The target is a protein from Teredinibacter turnerae annotated as S23 ribosomal protein, of which the sequence here may be a single domain. Its site is a helical surface where nonpolar and aromatic side chains lie among charged ones, many of them basic.

Target sequence: MKFKKLDVWKESARLCVEVYKNLGTLRDYGFRDQITRSALSIPSNIAEGEERESLKDSIRFLNIAKGSTAELITQIYIGIEIGYVEQALGKDLLNKATTISHQLGALIRARKKRNTNQS

The starting design, a minibinder of 66 residues: MSDDEFLSDEQLRALLRELKRKGKDDEKSVVQAFFDFMKKAGPSEDDLSFARSFVRFMQIYFREFR

Structure prediction before any mutation:
Amino acid sequence: MKFKKLDVWKESARLCVEVYKNLGTLRDYGFRDQITRSALSIPSNIAEGEERESLKDSIRFLNIAKGSTAELITQIYIGIEIGYVEQALGKDLLNKATTISHQLGALIRARKKRNTNQS
Amino acid sequence: MSDDEFLSDEQLRALLRELKRKGKDDEKSVVQAFFDFMKKAGPSEDDLSFARSFVRFMQIYFREFR
């Protein structure tokens, strides 16, 4: 059912734009490149999983997206601590990323259950 | 139903080819060019169409132009 997939993809795409807009101009090129890449990886891998016809492949890409979400959360925490991410912005980004992480977890669990029932 | 893509893949590639021709094909430059282009002609940054187009633009960039 595409409705549920659209919600987590929509939120991840919006988060990606927000990260690029607010953090894409950081002077620390290493940190900037890592955090913008993590943010883009989330919707990219969700979309890749949705193009796959195999439930096993779909789950694999969703796990990659969830890993990228964990990376992004970590980078936001570090960014706040070292002064690259303003605290109010960081809190907003963390709330959105944490929600996406929970949604991905739920989606992965649901698909694993369907995949087991199809075997 | 109706596509919510604001720009076609071909339009996104055309922007990237122009940026490459001008020597402005580093990631920072292509991101700025997309935001500048969309600010003048596109949906607001809060719109799903903006976010979808941006994600697609960056996917094409990394796959074909990096």
């Amino acid at each position: 059912m595409k409705f549920k997939k659209l919600d987590v993809w929509k939120e991840s795409a919006r988060l990606c734009v927000e990260v690029y807009k607010n953090l894409g101009t950081l002077r620390d090129y290493g940190f900037r490149d890592q955090i913008t890449r993590s943010a883009l990886s989330i919707p990219s891998n969700i979309a890749e999983g949705e193009e796959r016809e195999s439930l096993k492949d779909s789950i694999r890409f969703l796990n990659i997206a969830k890993g990228s979400t964990a990376e992004l959360i970590t980078q936001i925490y570090i960014g706040i601590e070292i002064g690259y991410v303003e605290q109010a912005l960081g809190k907003d980004l963390l709330n959105k990323a944490t929600t996406i992480s929970h949604q991905l977890g739920a989606l992965i669990r649901a698909r694993k259950k369907r995949n087991t029932n199809q075997s | 139903m109706s596509d919510d893509e604001f720009l076609s893949d071909e339009q996104l590639r055309a922007l990237l080819r122009e940026l490459k021709r001008k020597g402005k094909d580093d990631e920072k430059s292509v991101v700025q060019a997309f935001f500048d282009f969309m600010k003048k002609a596109g949906p607001s940054e809060d719109d799903l169409s903006f976010a979808r187009s941006f994600v697609r633009f960056m996917q094409i960039y990394f796959r074909e132009f990096r």

Every complex described is a computed model, and every binding outcome a prediction rather than a measurement. Each variant is made from the best design so far, the incumbent, and compared with it.

Carrying L48I, the binder is predicted to bind the target more readily, and this variant becomes the incumbent. Leucine at this position in binder helix 3 rests against target K10, whereas isoleucine, branched nearer the backbone, also reaches W9 and R14. Elsewhere, the backbone of binder D46 gains a hydrogen bond to target R14, binder Q59 gains one to target S44, and binder E45 settles against target K21, although binder E27 loses its salt bridge to target R37. The helix may simply seat better.

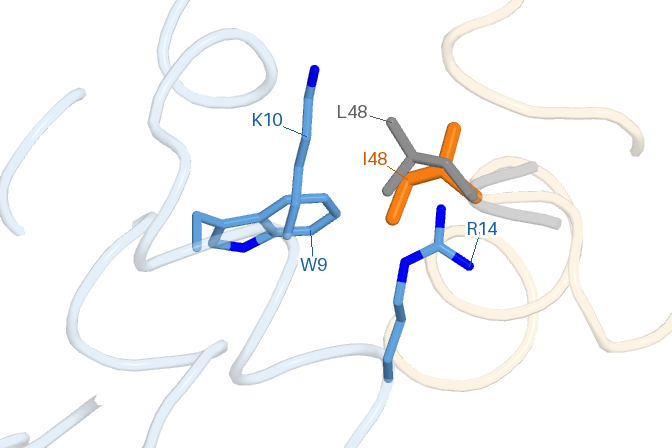
L48I is shown with the old side chain in gray, the new one in orange, and target W9, K10 and R14 in blue. Here and below, any dashes link polar atoms that lie close in one sampled model; the description keeps to bonds found in a majority of the models.

With E27M+R66I, the binder is expected to grip the target far worse, and the incumbent stays. Binder E27, in helix 2, hydrogen-bonds to target Y20 despite the nearby negative charge of target D33, while the binder's terminal R66 has no lasting contact. The variant cannot be placed reliably on the target, so its contacts offer no explanation, and neither swap can be singled out.

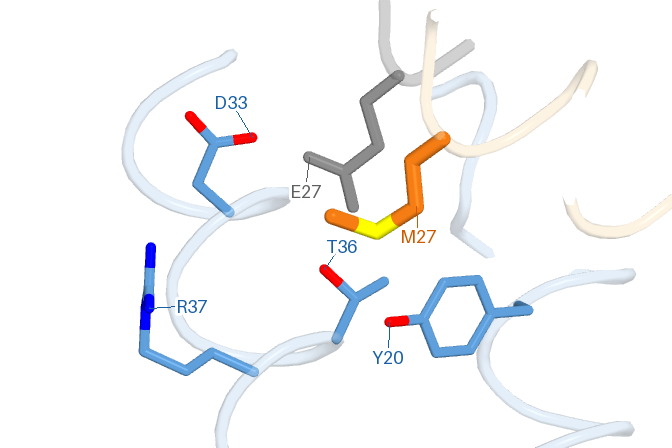
E27M is shown with target Y20, D33, T36 and R37.

The predicted change in binding for F62R is negligible, and phenylalanine is retained. In binder helix 3, its ring lies against target L40. Arginine keeps that contact, leans on target R37 and hydrogen-bonds to target Y20, but it also brings its positive charge close to that of R37. Attraction and repulsion may roughly cancel.

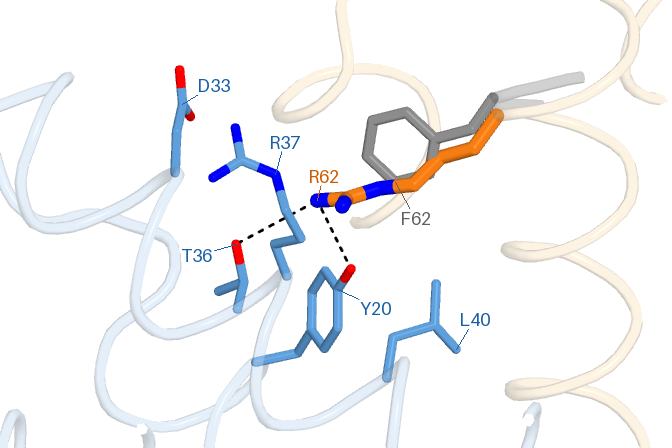
F62R is shown with target Y20, R37 and L40.

Given D46E+F50M, the model expects diminished binding, so neither swap is kept. Glutamate preserves the charge of binder loop residue D46, yet the backbone hydrogen bond to target R14 disappears. In helix 3, methionine still meets target V17, but with a flexible chain in place of a broad, rigid ring. Either change could account for the loss.

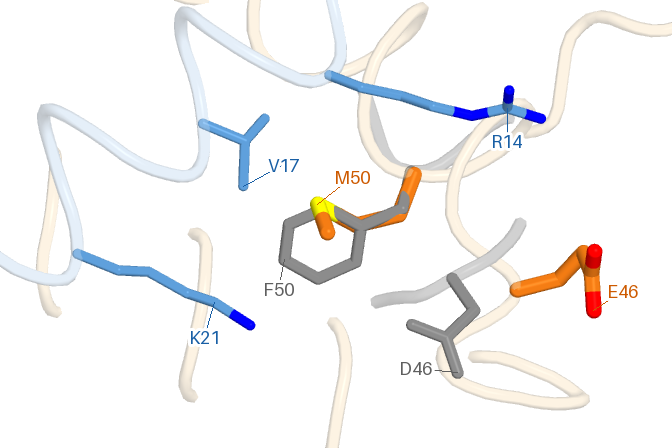
D46E+F50M is shown with target R14, V17 and K21.

For R52A, computed binding is higher, and the variant takes over as incumbent. Both arginine and alanine at this helix 3 position lie against target W9, so the contacts alone do not explain the gain. Plausibly a methyl group is enough to meet the indole, without the cost of confining a long, positive side chain near a basic surface.

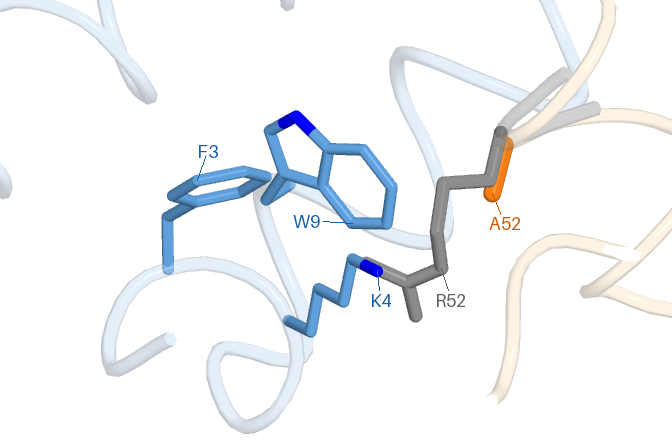
R52A is shown with target F3, K4 and W9.

The binding prediction for D4F is essentially no change, and the incumbent stands. Aspartate in the binder's N-terminal loop touches target K4, and phenylalanine reaches target K10 as well. A ring can lie along the hydrocarbon stems of lysines, but such contact from a presumably mobile loop seems to add little.

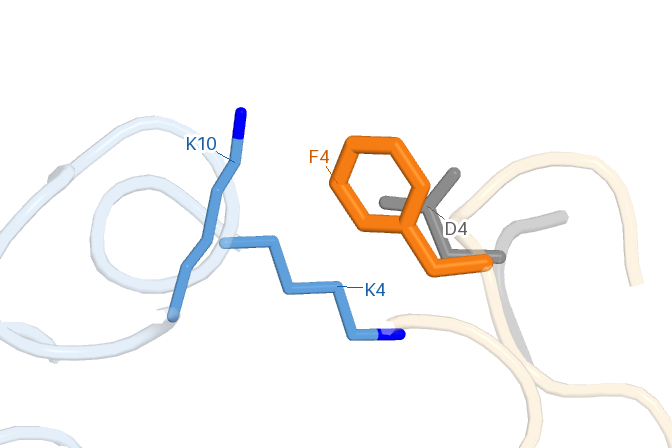
D4F is shown with target K4 and K10.

Carrying A52L+Q59G, the binder is predicted to bind far less readily, and both helix 3 swaps are dropped. Leucine meets target W9 just as alanine does, while glycine gives up the glutamine's hydrogen bond to target S44. Binder M58 also leaves target Y20, and binder K28 approaches the like charge of target R32. Glycine may loosen the helix, or leucine may crowd the interface; the pair cannot separate these effects.

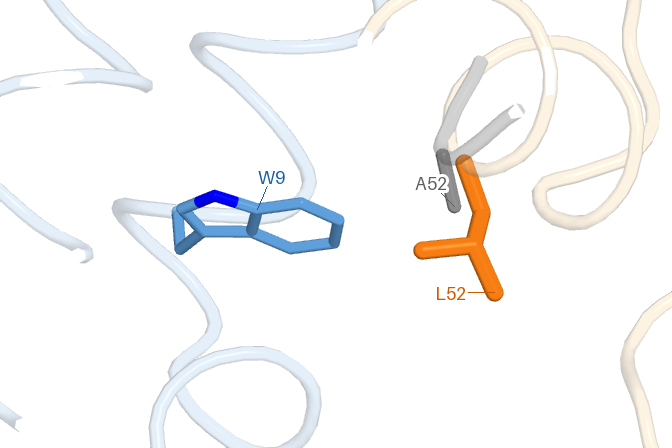
A52L is shown with target W9.

With M58V+F62Y, the modeled grip is far worse, leaving the incumbent in place. In binder helix 3, M58 spans target Y20 and L40, but the shorter valine reaches only L40. Tyrosine keeps the phenylalanine's contacts with target R37 and L40 while adding a hydroxyl that may be costly to bury. Lost cover over Y20 is a plausible cause, though neither swap is tested alone.

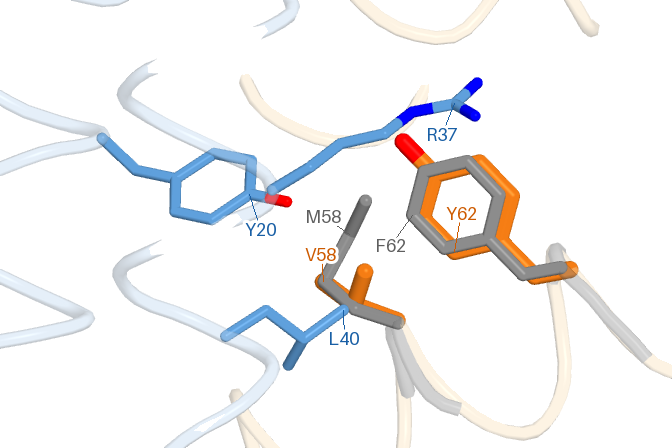
M58V+F62Y is shown with target Y20, R37 and L40.

The predicted change in binding for K28W+K40R is an increase, and both helix 2 swaps pass into the new incumbent. Binder K28 only grazes target T25 and R32. Tryptophan spreads across target Y20, G24, R32 and T36 and hydrogen-bonds to target D33, as suits a broad ring bearing an NH donor. Binder R66 also moves away from the like charge of target R37. Binder position 40 makes no lasting contact before or after, which suggests, without proving, that tryptophan supplies the gain.

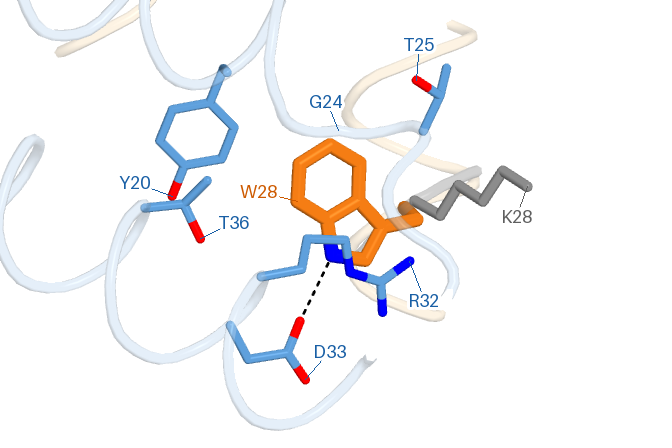
K28W is shown with target Y20, G24, R32, D33 and T36.

Given D3E, the model expects practically unaltered binding, and the swap is not adopted. Neither acid holds on to the target from this spot in the binder's N-terminal loop, so an extra methylene presumably has little to act on.

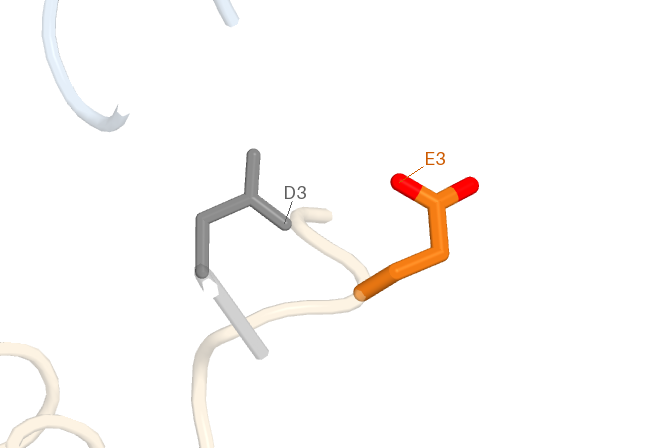
D3E is shown with the old binder laid onto the new pose and no target residue near enough to draw.

For W28G, computed binding is lower, and tryptophan stays. Glycine removes the ring's packing around target Y20 and its hydrogen bond to target D33. Binder E27 also loses its bond to Y20, binder A52 leaves target W9, and binder R63 loses a salt bridge to target E48. Since binder R40 is still present, this variant supports a contribution from the tryptophan itself, though glycine may also weaken helix 2.

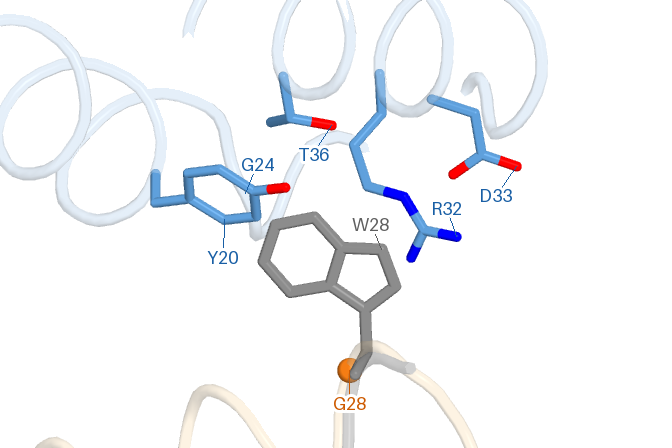
W28G is shown with target Y20, G24, R32, D33 and T36.

The binding prediction for E27Q+W28G is little or no change, so the incumbent remains. Glycine merely brushes target R32. Glutamine trades the glutamate's hydrogen bond to target Y20 and its salt bridge to target R37, present again in the incumbent, for a hydrogen bond to target T36. Because W28G alone is a predicted loss, E27Q appears to compensate, perhaps by removing a negative charge beside target D33. Its effect alongside tryptophan is untested.

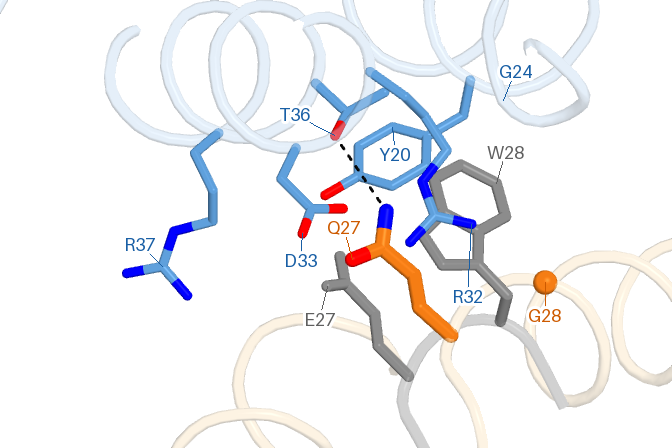
E27Q+W28G is shown with target Y20, R32, D33, T36 and R37.

Carrying F50V, the binder is predicted to bind less readily, and the swap is discarded. Phenylalanine reaches target V17 from helix 3, and valine falls short. In the preceding binder loop, E45 loses its salt bridge to target K21 and D46 its backbone bond to target R14. The ring may therefore both cover V17 and help position that loop.

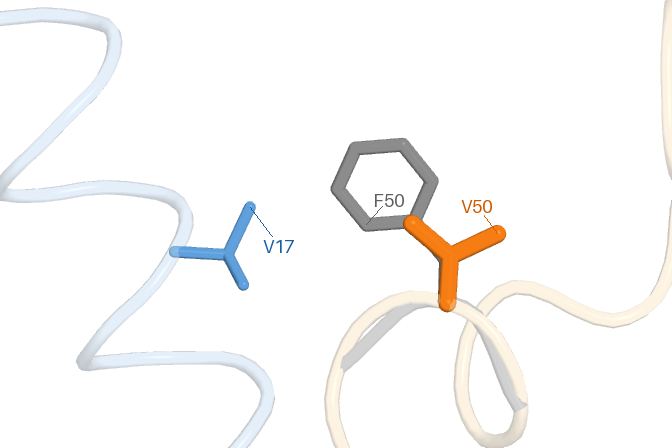
F50V is shown with target V17.

With E45Y, the binder is expected to grip the target worse, so glutamate is kept. Tyrosine cannot replace this loop residue's salt bridge to target K21 and finds no stable partner of its own. The bond from binder D46 to target R14 goes too. Binder F50 now touches target K21, but this apparently does not make up for the lost polar pairings.

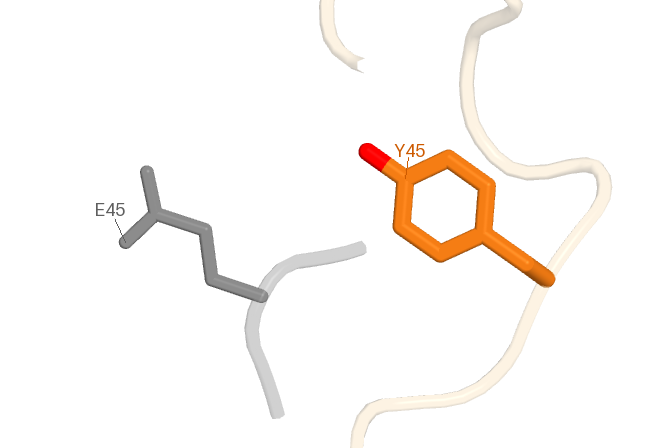
E45Y is shown with the old binder overlaid on the new pose and no target residue within drawing range.

The predicted change in binding for D47W+F50I is a large decrease, and the incumbent holds. In the binder loop, tryptophan presses against target R14, which aspartate only skims, while isoleucine in helix 3 loses target V17. As with F50V, the links from binder E45 and D46 to target K21 and R14 break. Either swap could be displacing the loop.

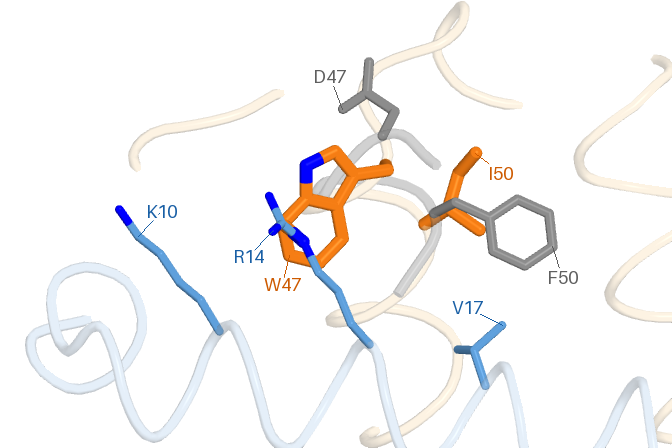
D47W+F50I is shown with target K10, R14 and V17.

Given D3T+E27L, the model expects diminished binding, and the pair is set aside. Threonine in the binder's N-terminal loop hardly reaches target K4. Leucine in helix 2 removes the like charge beside target D33, but forfeits the hydrogen bond to target Y20 and the salt bridge to target R37. Read beside the glutamine variant, this suggests that binder position 27 benefits from hydrogen bonding, although D3T could share in the loss.

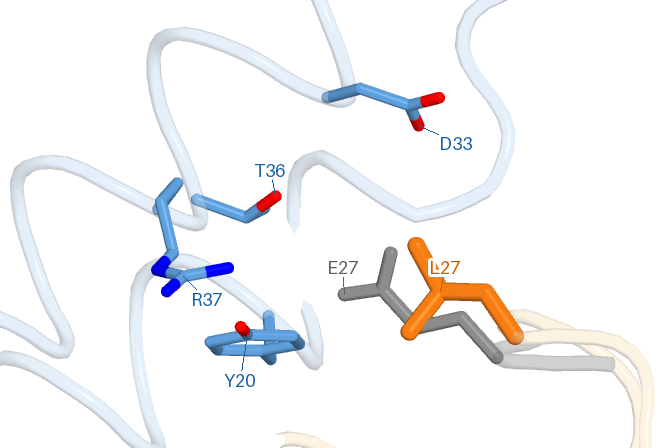
E27L is shown with target Y20, D33, T36 and R37.

For D47Y, computed binding is far lower, and aspartate remains. Tyrosine turns a glancing contact with target R14 into packing against both R14 and V17, yet the neighboring binder residues E45 and D46 lose their bonds to target K21 and R14. Binder F50 is unchanged here, so a bulky ring replacing this aspartate seems sufficient to upset the loop. Removing a negative charge near R14 may also matter.

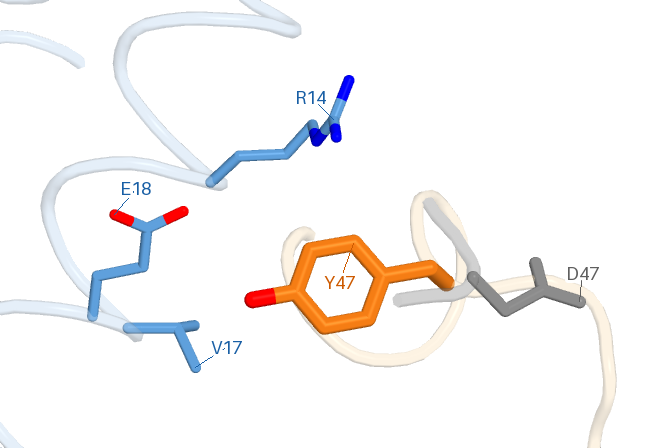
D47Y is shown with target R14, V17 and E18.

The binding prediction for L15F is no appreciable change, and leucine is kept. Neither side chain engages the target from this position in binder helix 1. Binder F35 gains a contact with target Y20, with no evident benefit.

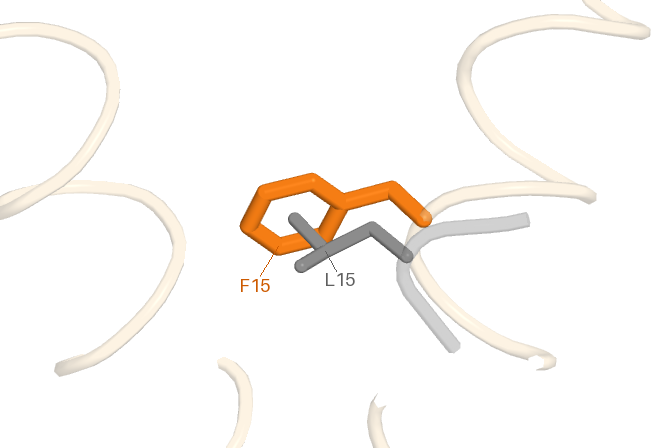
L15F is shown with no target residue close enough to draw.

The best design overall is the incumbent carrying K28W+K40R+L48I+R52A. It is predicted to bind far better than the starting design, and its interface is modeled with confidence.

Its sequence: MSDDEFLSDEQLRALLRELKRKGKDDEWSVVQAFFDFMKRAGPSEDDISFAASFVRFMQIYFREFR

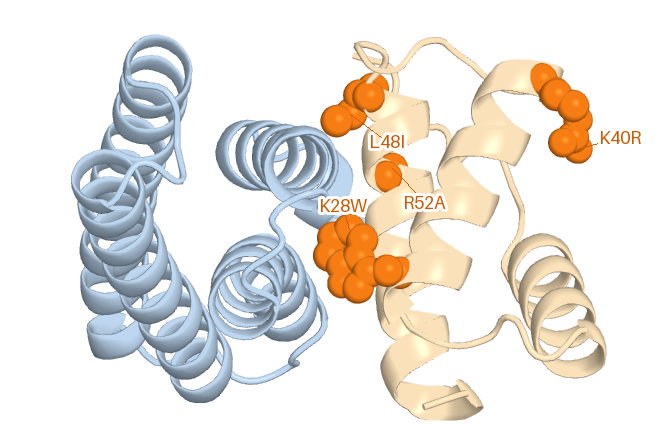
The final complex is shown with the target in pale blue, the binder in pale orange, and the side chains that differ from the start as orange spheres.

The predictions favor a binder whose helix 3 presents a nonpolar face with side chains of fitting size: isoleucine at 48 against target K10 and R14, a small alanine at 52 against target W9, and phenylalanine at 50 reaching target V17. Binder M58 and F62 extend that face over target Y20, R37 and L40, with arginine tolerated at 62. Binder A51, F54 and V55, along with V31 and F35 in helix 2, also line the modeled interface, though they are never varied. At binder position 28, the predictions favor tryptophan, which both covers target Y20 and bonds to target D33, and at 27 they lean toward a side chain able to hydrogen-bond.

Around this core, they favor keeping the acidic binder loop of E45, D46 and D47, with its salt bridge to target K21 and backbone bond to target R14. They argue against tyrosine at 45 or 47, short branched residues at 50, glycine at 28 without a compensating swap, and the pairs E27M+R66I, A52L+Q59G and M58V+F62Y. On this target, added bulk is predicted to help where it brings packing and a polar partner together, and to hurt where it costs the loop its existing bonds.